# A nanobody against a TusE/DsrC/DsvC sulfur relay protein

The surface this nanobody covers is mostly helical, with exposed hydrophobic side chains set among charged and polar ones, and loops along its edge. It belongs to a bacterial sulfur relay protein of the TusE/DsrC/DsvC family. All structures and binding effects here are computed, and nothing has been measured.

Target sequence: MAIELDGQTIRTNHDGYVLDRDKWTPALAEVLARLDGIELTEEHWQVILYLRDFYKEYGISPNVRVMLKHMREQWGDERVDRDHLYDLFPKGPAFQGTKYAGLPKPHACVDG

Starting nanobody: EVQLVESGGGLVQAGGSLRLSCVASGIITSLLWMAWYRQPPGNERDWVATIYREYLVYADSVKGRFTVSRDNAKNTLYLQMNSLEPEDTATYYCWDRNRRIWGQGTLVTVSS

Predicted structure:
């Protein structure tokens, strides 16, 4: 798929994952989320930016359990559980989060 | 102990511009994850923009009009506000996400 954004053509695979990660911008994240019917809120951004930071540090994306542990440290325990992440990303926090973060599709041992 | 002090607020005519500053004092290694919020009179505090590492993200209501920047040498976060409208009238706060610290706020009043 090709996305025209800010005078650039940004290409994705058929699942919507960006092919050239160096072309990622916050505006691209918003376009990808809007194609899935999602309006990005502050909490979405905190997850998306955390995923980009984690990938830059470790070269992989965290699974949902690791993601929850980090968000609990940042948001407090009563604000973050598995249901909260799925409310933000209904088709899977790891799948949608990495897609909007412009990261490679995570290896799916269990589809969430 | 870290403190945040906002400045640069004031009375401005619609269509005008202001630049807000948020100076961090105390023992500081970096201003890695900072945000601007605003509280209109009689309303809840609303997210305006976030800077995280090299990433900048904005609420829809301010995109194209507001710009966040950071000067690490001066431990200062900036909010450049252009094309101001009466709806931008609020007390503006900076927020250090990692330290969970709010500034005291600076009042911006936009008159027609």
């Amino acid at each position: 798929m090709a996305i025209e954004l800010d005078g650039q053509t940004i290409r994705t695979n058929h699942d919507g994952y960006v092919l050239d990660r160096d072309k990622w911008t916050p505006a691209l994240a918003e376009v990808l989320a809007r194609l899935d019917g999602i309006e990005l809120t502050e909490e979405h951004w905190q997850v998306i930016l955390y995923l980009r930071d984690f990938y830059k540090e470790y070269g992989i994306s965290p699974n949902v359990r690791v993601m929850l542990k980090h968000m609990r440290e940042q948001w407090g325990d009563e604000r973050v559980d598995r249901d909260h992440l799925y409310d933000l990303f209904p088709k899977g926090p790891a799948f949608q989060g990495t897609k909007y973060a412009g990261l490679p599709k995570p290896h799916a041992c269990v589809d969430g | 102990e870290v403190q945040l002090v906002e400045s640069g607020g004031g009375l401005v005519q619609a269509g005008g511009s202001l630049r807000l500053s948020c100076v961090a004092s105390g023992i500081i290694t970096s201003l890695l994850w900072m945000a601007w919020y605003r509280q209109p009179p009689g309303n809840e505090r609303d997210w305006v923009a976030t800077i995280y590492r090299e990433y900048l993200v904005y609420a829809d209501s301010v995109k194209g009009r507001f710009t966040v920047s950071r000067d690490n040498a001066k431990n200062t976060l900036y909010l450049q506000m252009n094309s101001l409208e009466p709806e931008d009238t609020a007390t503006y706060y900076c927020w250090d996400r990692n330290r969970r610290i709010w500034g005291q706020g600076t009042l911006v009043t936009v008159s027609s």

Numbering runs sequentially along each chain, not by an antibody scheme. Every mutation is in the nanobody, and each variant is built on and compared with the template, the best design so far.

## The CDR3 and CDR2 loops

Problem: CDR3's Arg97 rests against the target's Gln74. What does R97Q do?

Solution: Predicted affinity rises sharply, and this variant becomes the template. Gln97 hydrogen-bonds to Gln74, and the pose shifts, bringing the nanobody's Trp33 onto the target's Leu49. Pairing two amides probably helps, though the repositioning may matter too.

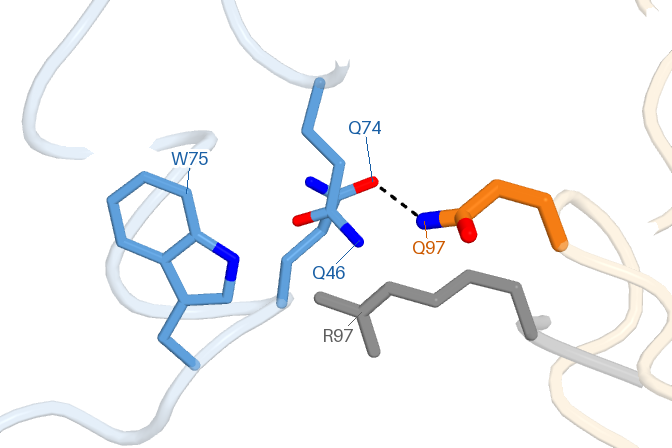
R97Q near the target's Gln46, Gln74 and Trp75, with the old side chain gray, the new one orange and target residues blue. Each close-up shows one of several predicted models, with close polar atoms joined by dashes; the text goes by what most predictions agree on, which may be fewer bonds.

Problem: CDR2's Tyr52 lies against the target's Leu49 and Asp53, hydrogen-bonding to the latter. How does Y52L fare?

Solution: The variant is far less likely to bind, by the model, and has no reliable pose. Leucine cannot make the hydrogen bond, but its shape could equally be the trouble.

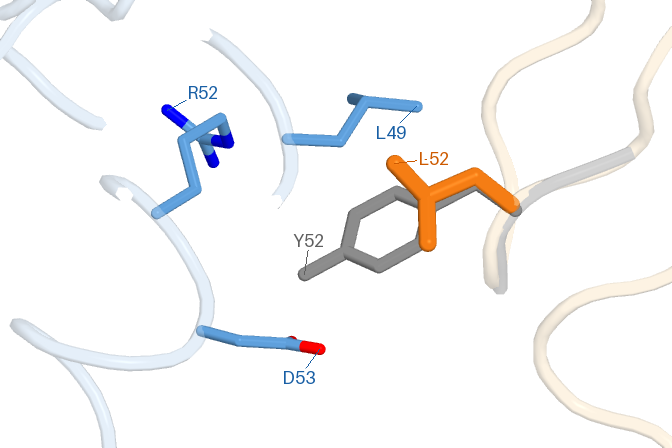
Y52L overlaid on the template's pose, with the target's Leu49, Arg52 and Asp53.

Problem: CDR2's Tyr55 touches the target's Trp24 and Pro26. What happens with Y55W?

Solution: It is predicted to bind more tightly and is carried forward. Trp55 keeps both contacts and reaches the target's Arg52, suggesting that the larger ring covers this patch better.

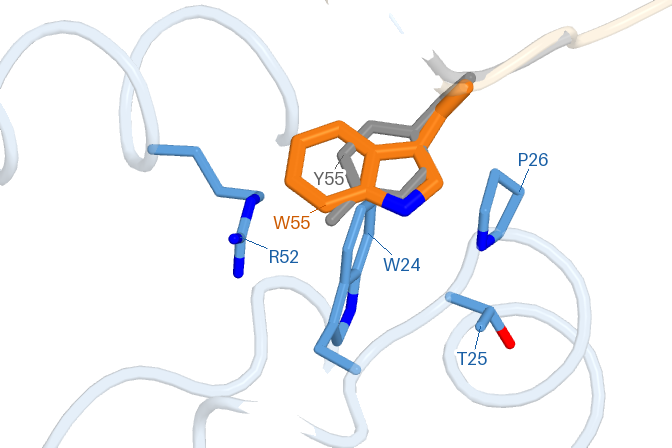
Y55W beside the target's Trp24, Thr25, Pro26 and Arg52.

Problem: CDR3's Arg100 leans on the target's Glu73 and hydrogen-bonds to its backbone. What follows from R100G?

Solution: Predicted affinity falls. Gly100 makes no lasting contact, so the long arginine side chain probably helps secure this edge.

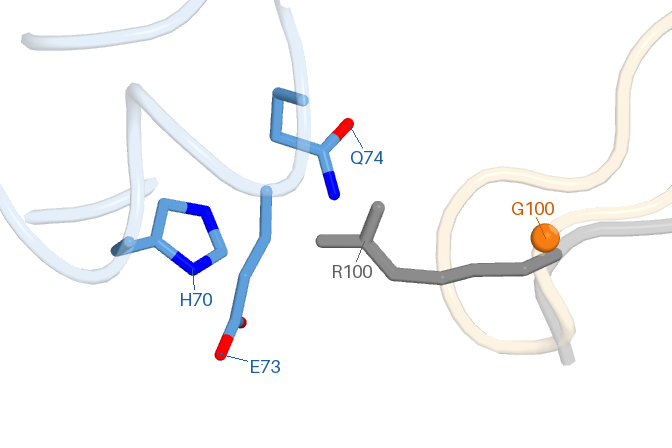
R100G with the target's His70, Glu73 and Gln74.

Problem: Tyr52 contacts the target's Leu49 and Asp53, while Arg100 holds its Glu73. What if Y52G and R100P come together?

Solution: Predicted binding is much weaker, with no dependable pose. Both mutations remove contacting side chains and alter backbone flexibility, so their effects cannot be separated.

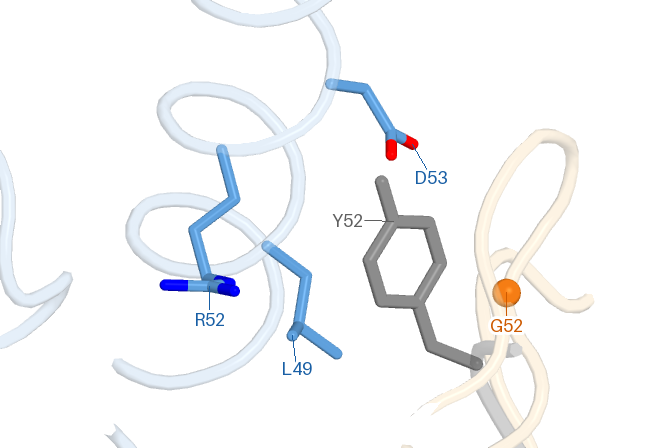
Y52G near the target's Leu49, Arg52 and Asp53.

## Along CDR2

Problem: The nanobody's Arg53 sits against the target's Lys56, positive beside positive, and its Leu56 grazes the target's Pro26. What do R53Q and L56V do?

Solution: The pair is predicted to bind more tightly and becomes the template. Gln53 only brushes Lys56, and Val56 still grazes Pro26. Relief of charge repulsion is plausible, but neither mutation is tested alone.

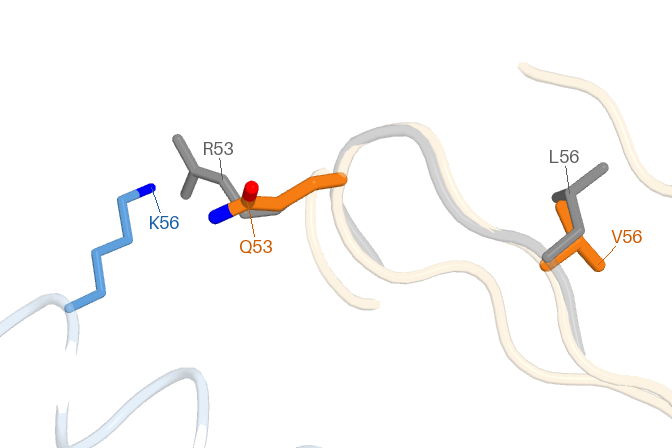
R53Q and L56V, with the target's Lys56.

Problem: Tyr52 still contacts the target's Leu49 and Asp53, and Gln53 brushes its Lys56. How do Y52T and Q53R compare?

Solution: Predicted affinity is about level, so the template stays. Thr52 keeps only Leu49, and Arg53 has no steady partner. New contacts may compensate: the nanobody's Glu54 forms a salt bridge with Lys56, and its Trp47 meets the target's Trp45.

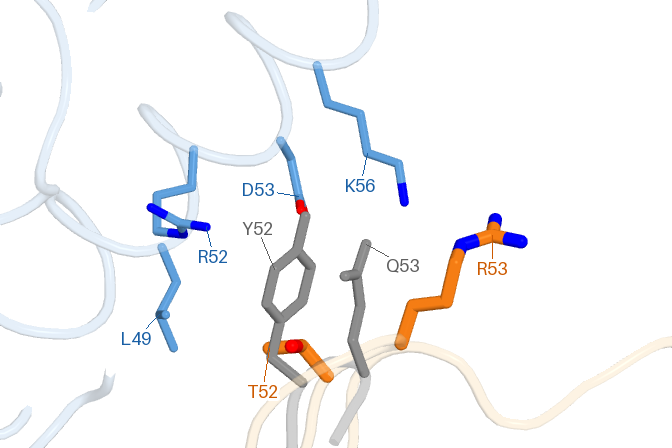
Y52T and Q53R facing the target's Leu49, Arg52, Asp53 and Lys56.

Problem: Tyr52 covers the target's Leu49 and Asp53, and Trp55 its Trp24, Pro26 and Arg52. What about Y52R with W55Y?

Solution: The model finds binding far less likely and settles on no pose. Reverting position 55 undoes an earlier gain, and arginine may sit poorly beside hydrophobic Leu49.

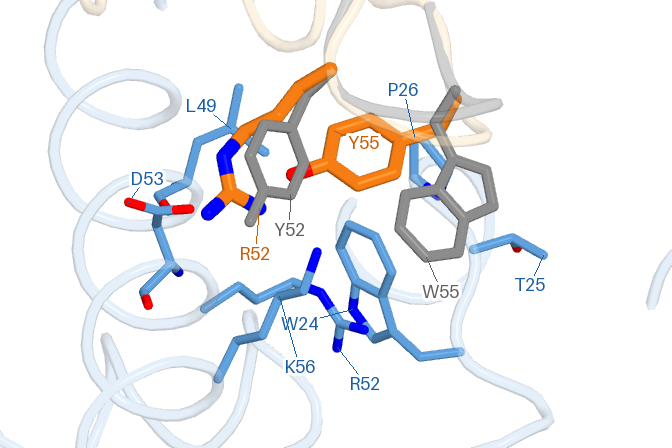
Y52R and W55Y overlaid on the template's pose, near the target's Trp24, Pro26, Leu49 and Asp53.

Problem: CDR2's Thr50 just reaches the target's Leu49, which Tyr52 contacts along with Asp53. What comes of T50V and Y52I?

Solution: Predicted affinity drops steeply, leaving no trustworthy pose. Both mutations remove a hydroxyl. As with leucine, a purely hydrocarbon side chain may not suit position 52, though Val50 could also be responsible.

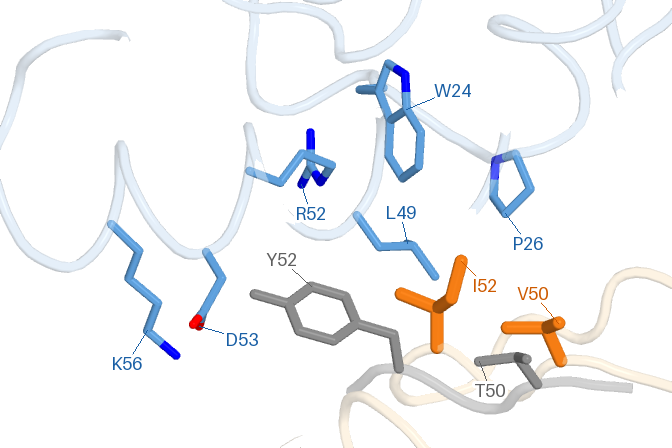
Y52I and T50V near the target's Leu49, Arg52 and Asp53.

Problem: Val56 grazes the target's Pro26, and Val57 nestles against Pro26 and Trp45. How do V56D and V57K fare?

Solution: The variant is predicted to bind far more weakly, and its placement is uncertain. Charged groups probably give up water at this nonpolar patch for little return.

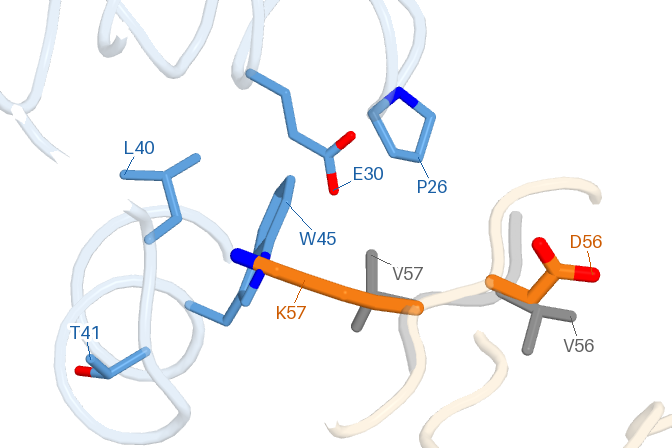
V57K and V56D overlaid on the template's pose, near the target's Pro26, Glu30 and Trp45.

## CDR1, CDR2 and the central helix

Problem: CDR1's Trp33 spans the target's Leu49, Tyr50 and Asp53. What does W33P do?

Solution: Binding becomes much less likely, by the model, with no clear pose. Proline removes a broad contact surface and may distort the backbone.

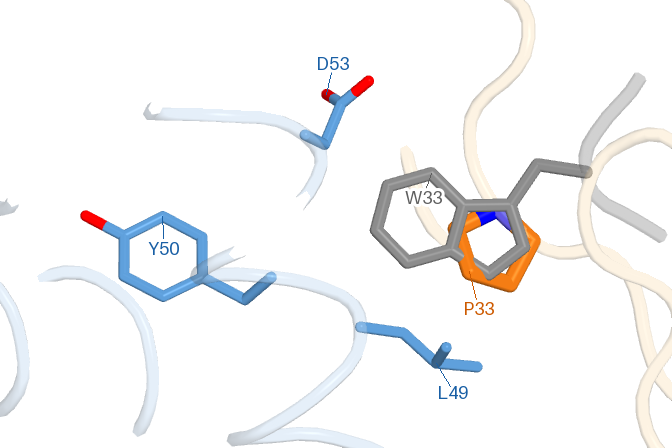
W33P opposite the target's Leu49, Tyr50 and Asp53.

Problem: What happens when Y52T alone replaces the tyrosine touching the target's Leu49 and Asp53?

Solution: Predicted affinity hardly moves, and the template is kept. Thr52 only skims Leu49, but the nanobody's Trp47 and Glu54 again gain their contacts. The tyrosine ring thus appears dispensable, perhaps because a small polar replacement lets its neighbours settle.

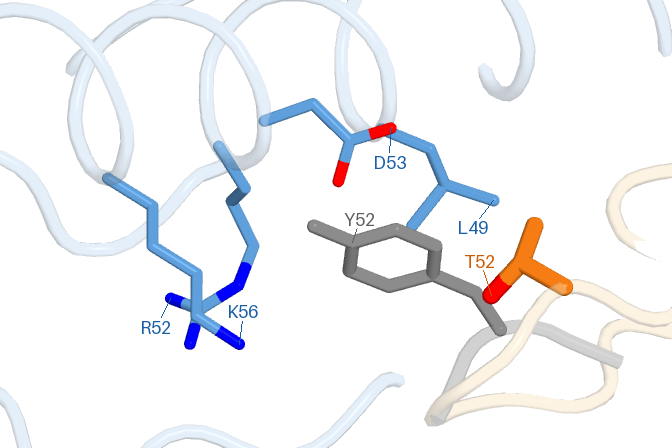
Y52T with the target's Leu49, Arg52, Asp53 and Lys56.

Problem: CDR1's Leu32 has no steady target contact, while Tyr52 meets Leu49 and Asp53. What does L32N with Y52T give?

Solution: Predicted affinity rises, and both mutations enter the template. Thr52 rests on Leu49, the Trp47 and Glu54 contacts return, and Trp33 now hydrogen-bonds to the target's Asp53. Since Y52T alone changes little, Asn32 makes the difference in this pairing. It has no steady contact either, so it may act by positioning Trp33.

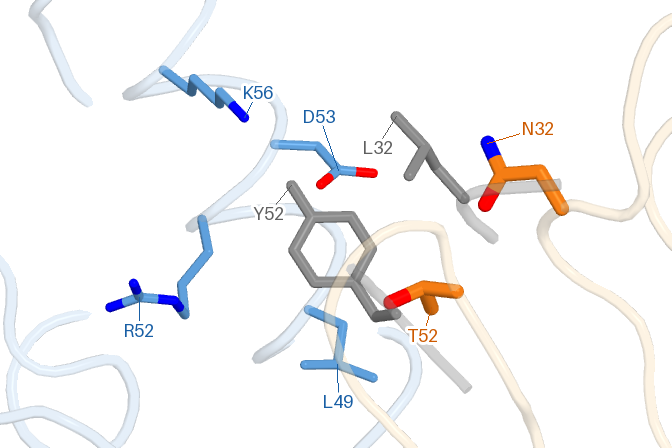
Y52T and L32N, with the target's Leu49, Arg52, Asp53 and Lys56.

## Around the target's Pro26, Trp45 and Leu49

Problem: Trp33 touches the target's Leu49 and bonds to its Asp53, while Val57 fits against Pro26, Trp45 and Leu49. What about W33F with V57L?

Solution: Much weaker binding is predicted, without a convincing pose. Phenylalanine lacks tryptophan's hydrogen-bond donor, and leucine may crowd valine's niche. Either could explain it.

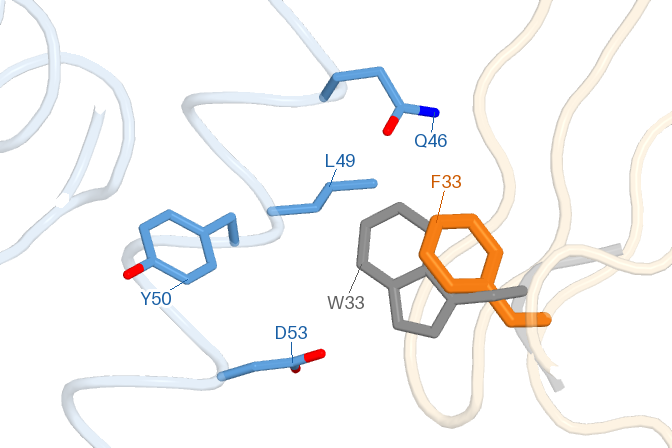
W33F overlaid on the template's pose, near the target's Gln46, Leu49, Tyr50 and Asp53.

Problem: How does V57N alone affect the valine's site among the target's Pro26, Trp45 and Leu49?

Solution: Predicted affinity falls heavily, and no reliable pose emerges. Asparagine is near valine in size, so its polarity probably clashes with these hydrophobic neighbours.

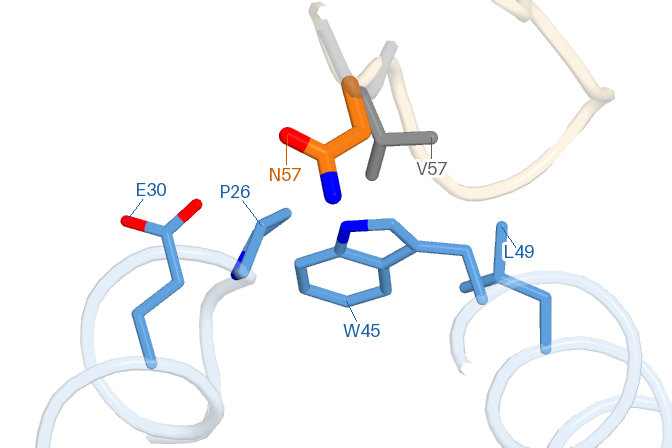
V57N overlaid on the template's pose, with the target's Pro26, Glu30, Trp45 and Leu49.

Problem: Val57 occupies that same site, and Arg100 now bonds to the target's backbone at Glu73 and Gln74. What do V57I and R100S do?

Solution: The pair is predicted to bind far more weakly. Ile57 keeps all three contacts, but Ser100 has none that last, and the nanobody's Trp47 leaves the target's Trp45. Losing arginine probably contributes, as with R100G, and isoleucine's extra bulk may add to it.

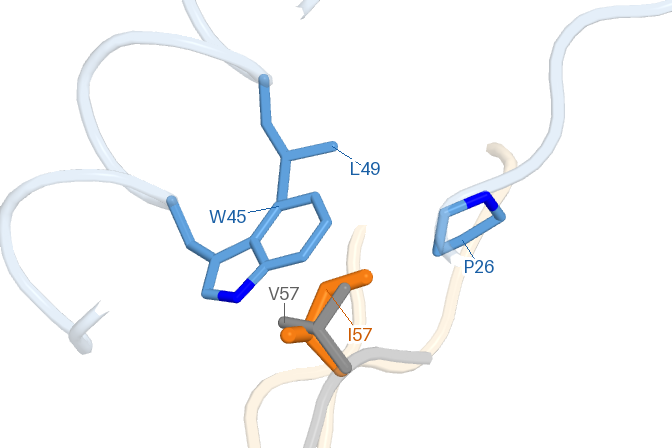
V57I against the target's Pro26, Trp45 and Leu49.

## What the target wants

The best design carries L32N, Y52T, R53Q, Y55W, L56V and R97Q. It has a confidently modelled interface and is predicted to bind far more tightly than the starting nanobody.

Final nanobody: EVQLVESGGGLVQAGGSLRLSCVASGIITSLNWMAWYRQPPGNERDWVATITQEWVVYADSVKGRFTVSRDNAKNTLYLQMNSLEPEDTATYYCWDQNRRIWGQGTLVTVSS

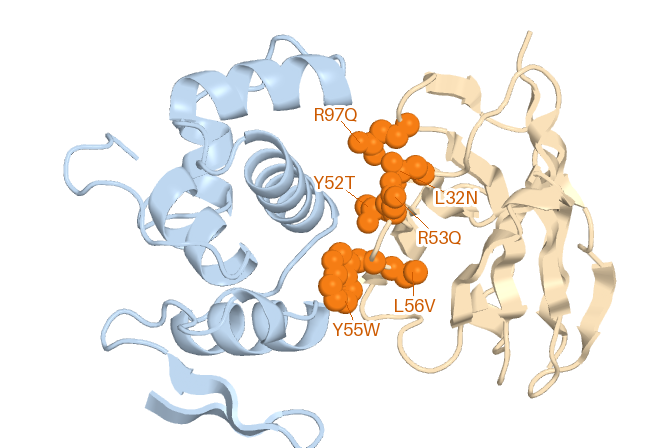
The final complex, with the target pale blue, the nanobody pale orange and side chains that differ from the start as orange spheres.

The predictions favor hydrophobic cover for the target's Trp24, Pro26, Trp45 and Leu49: a large ring at nanobody position 55, a compact valine at 57, and tryptophan at 33, which also bonds to Asp53. Position 52 accepts tyrosine or threonine, with threonine favored when paired with Asn32.

Around that core, they favor polar partners: Gln97 for the target's Gln46 and Gln74, and Arg100 for its backbone at Glu73 and Gln74. The nanobody's Tyr37, Trp47, Glu54 and Lys63 contact the target's Glu42, Trp45, Lys56 and Glu30, respectively, but are never varied.

The model argues against leucine at 52, proline at 33, a polar side chain at 57 and stripping the side chain from 100. Extra bulk at 57 also looks risky, though it appears only alongside other mutations.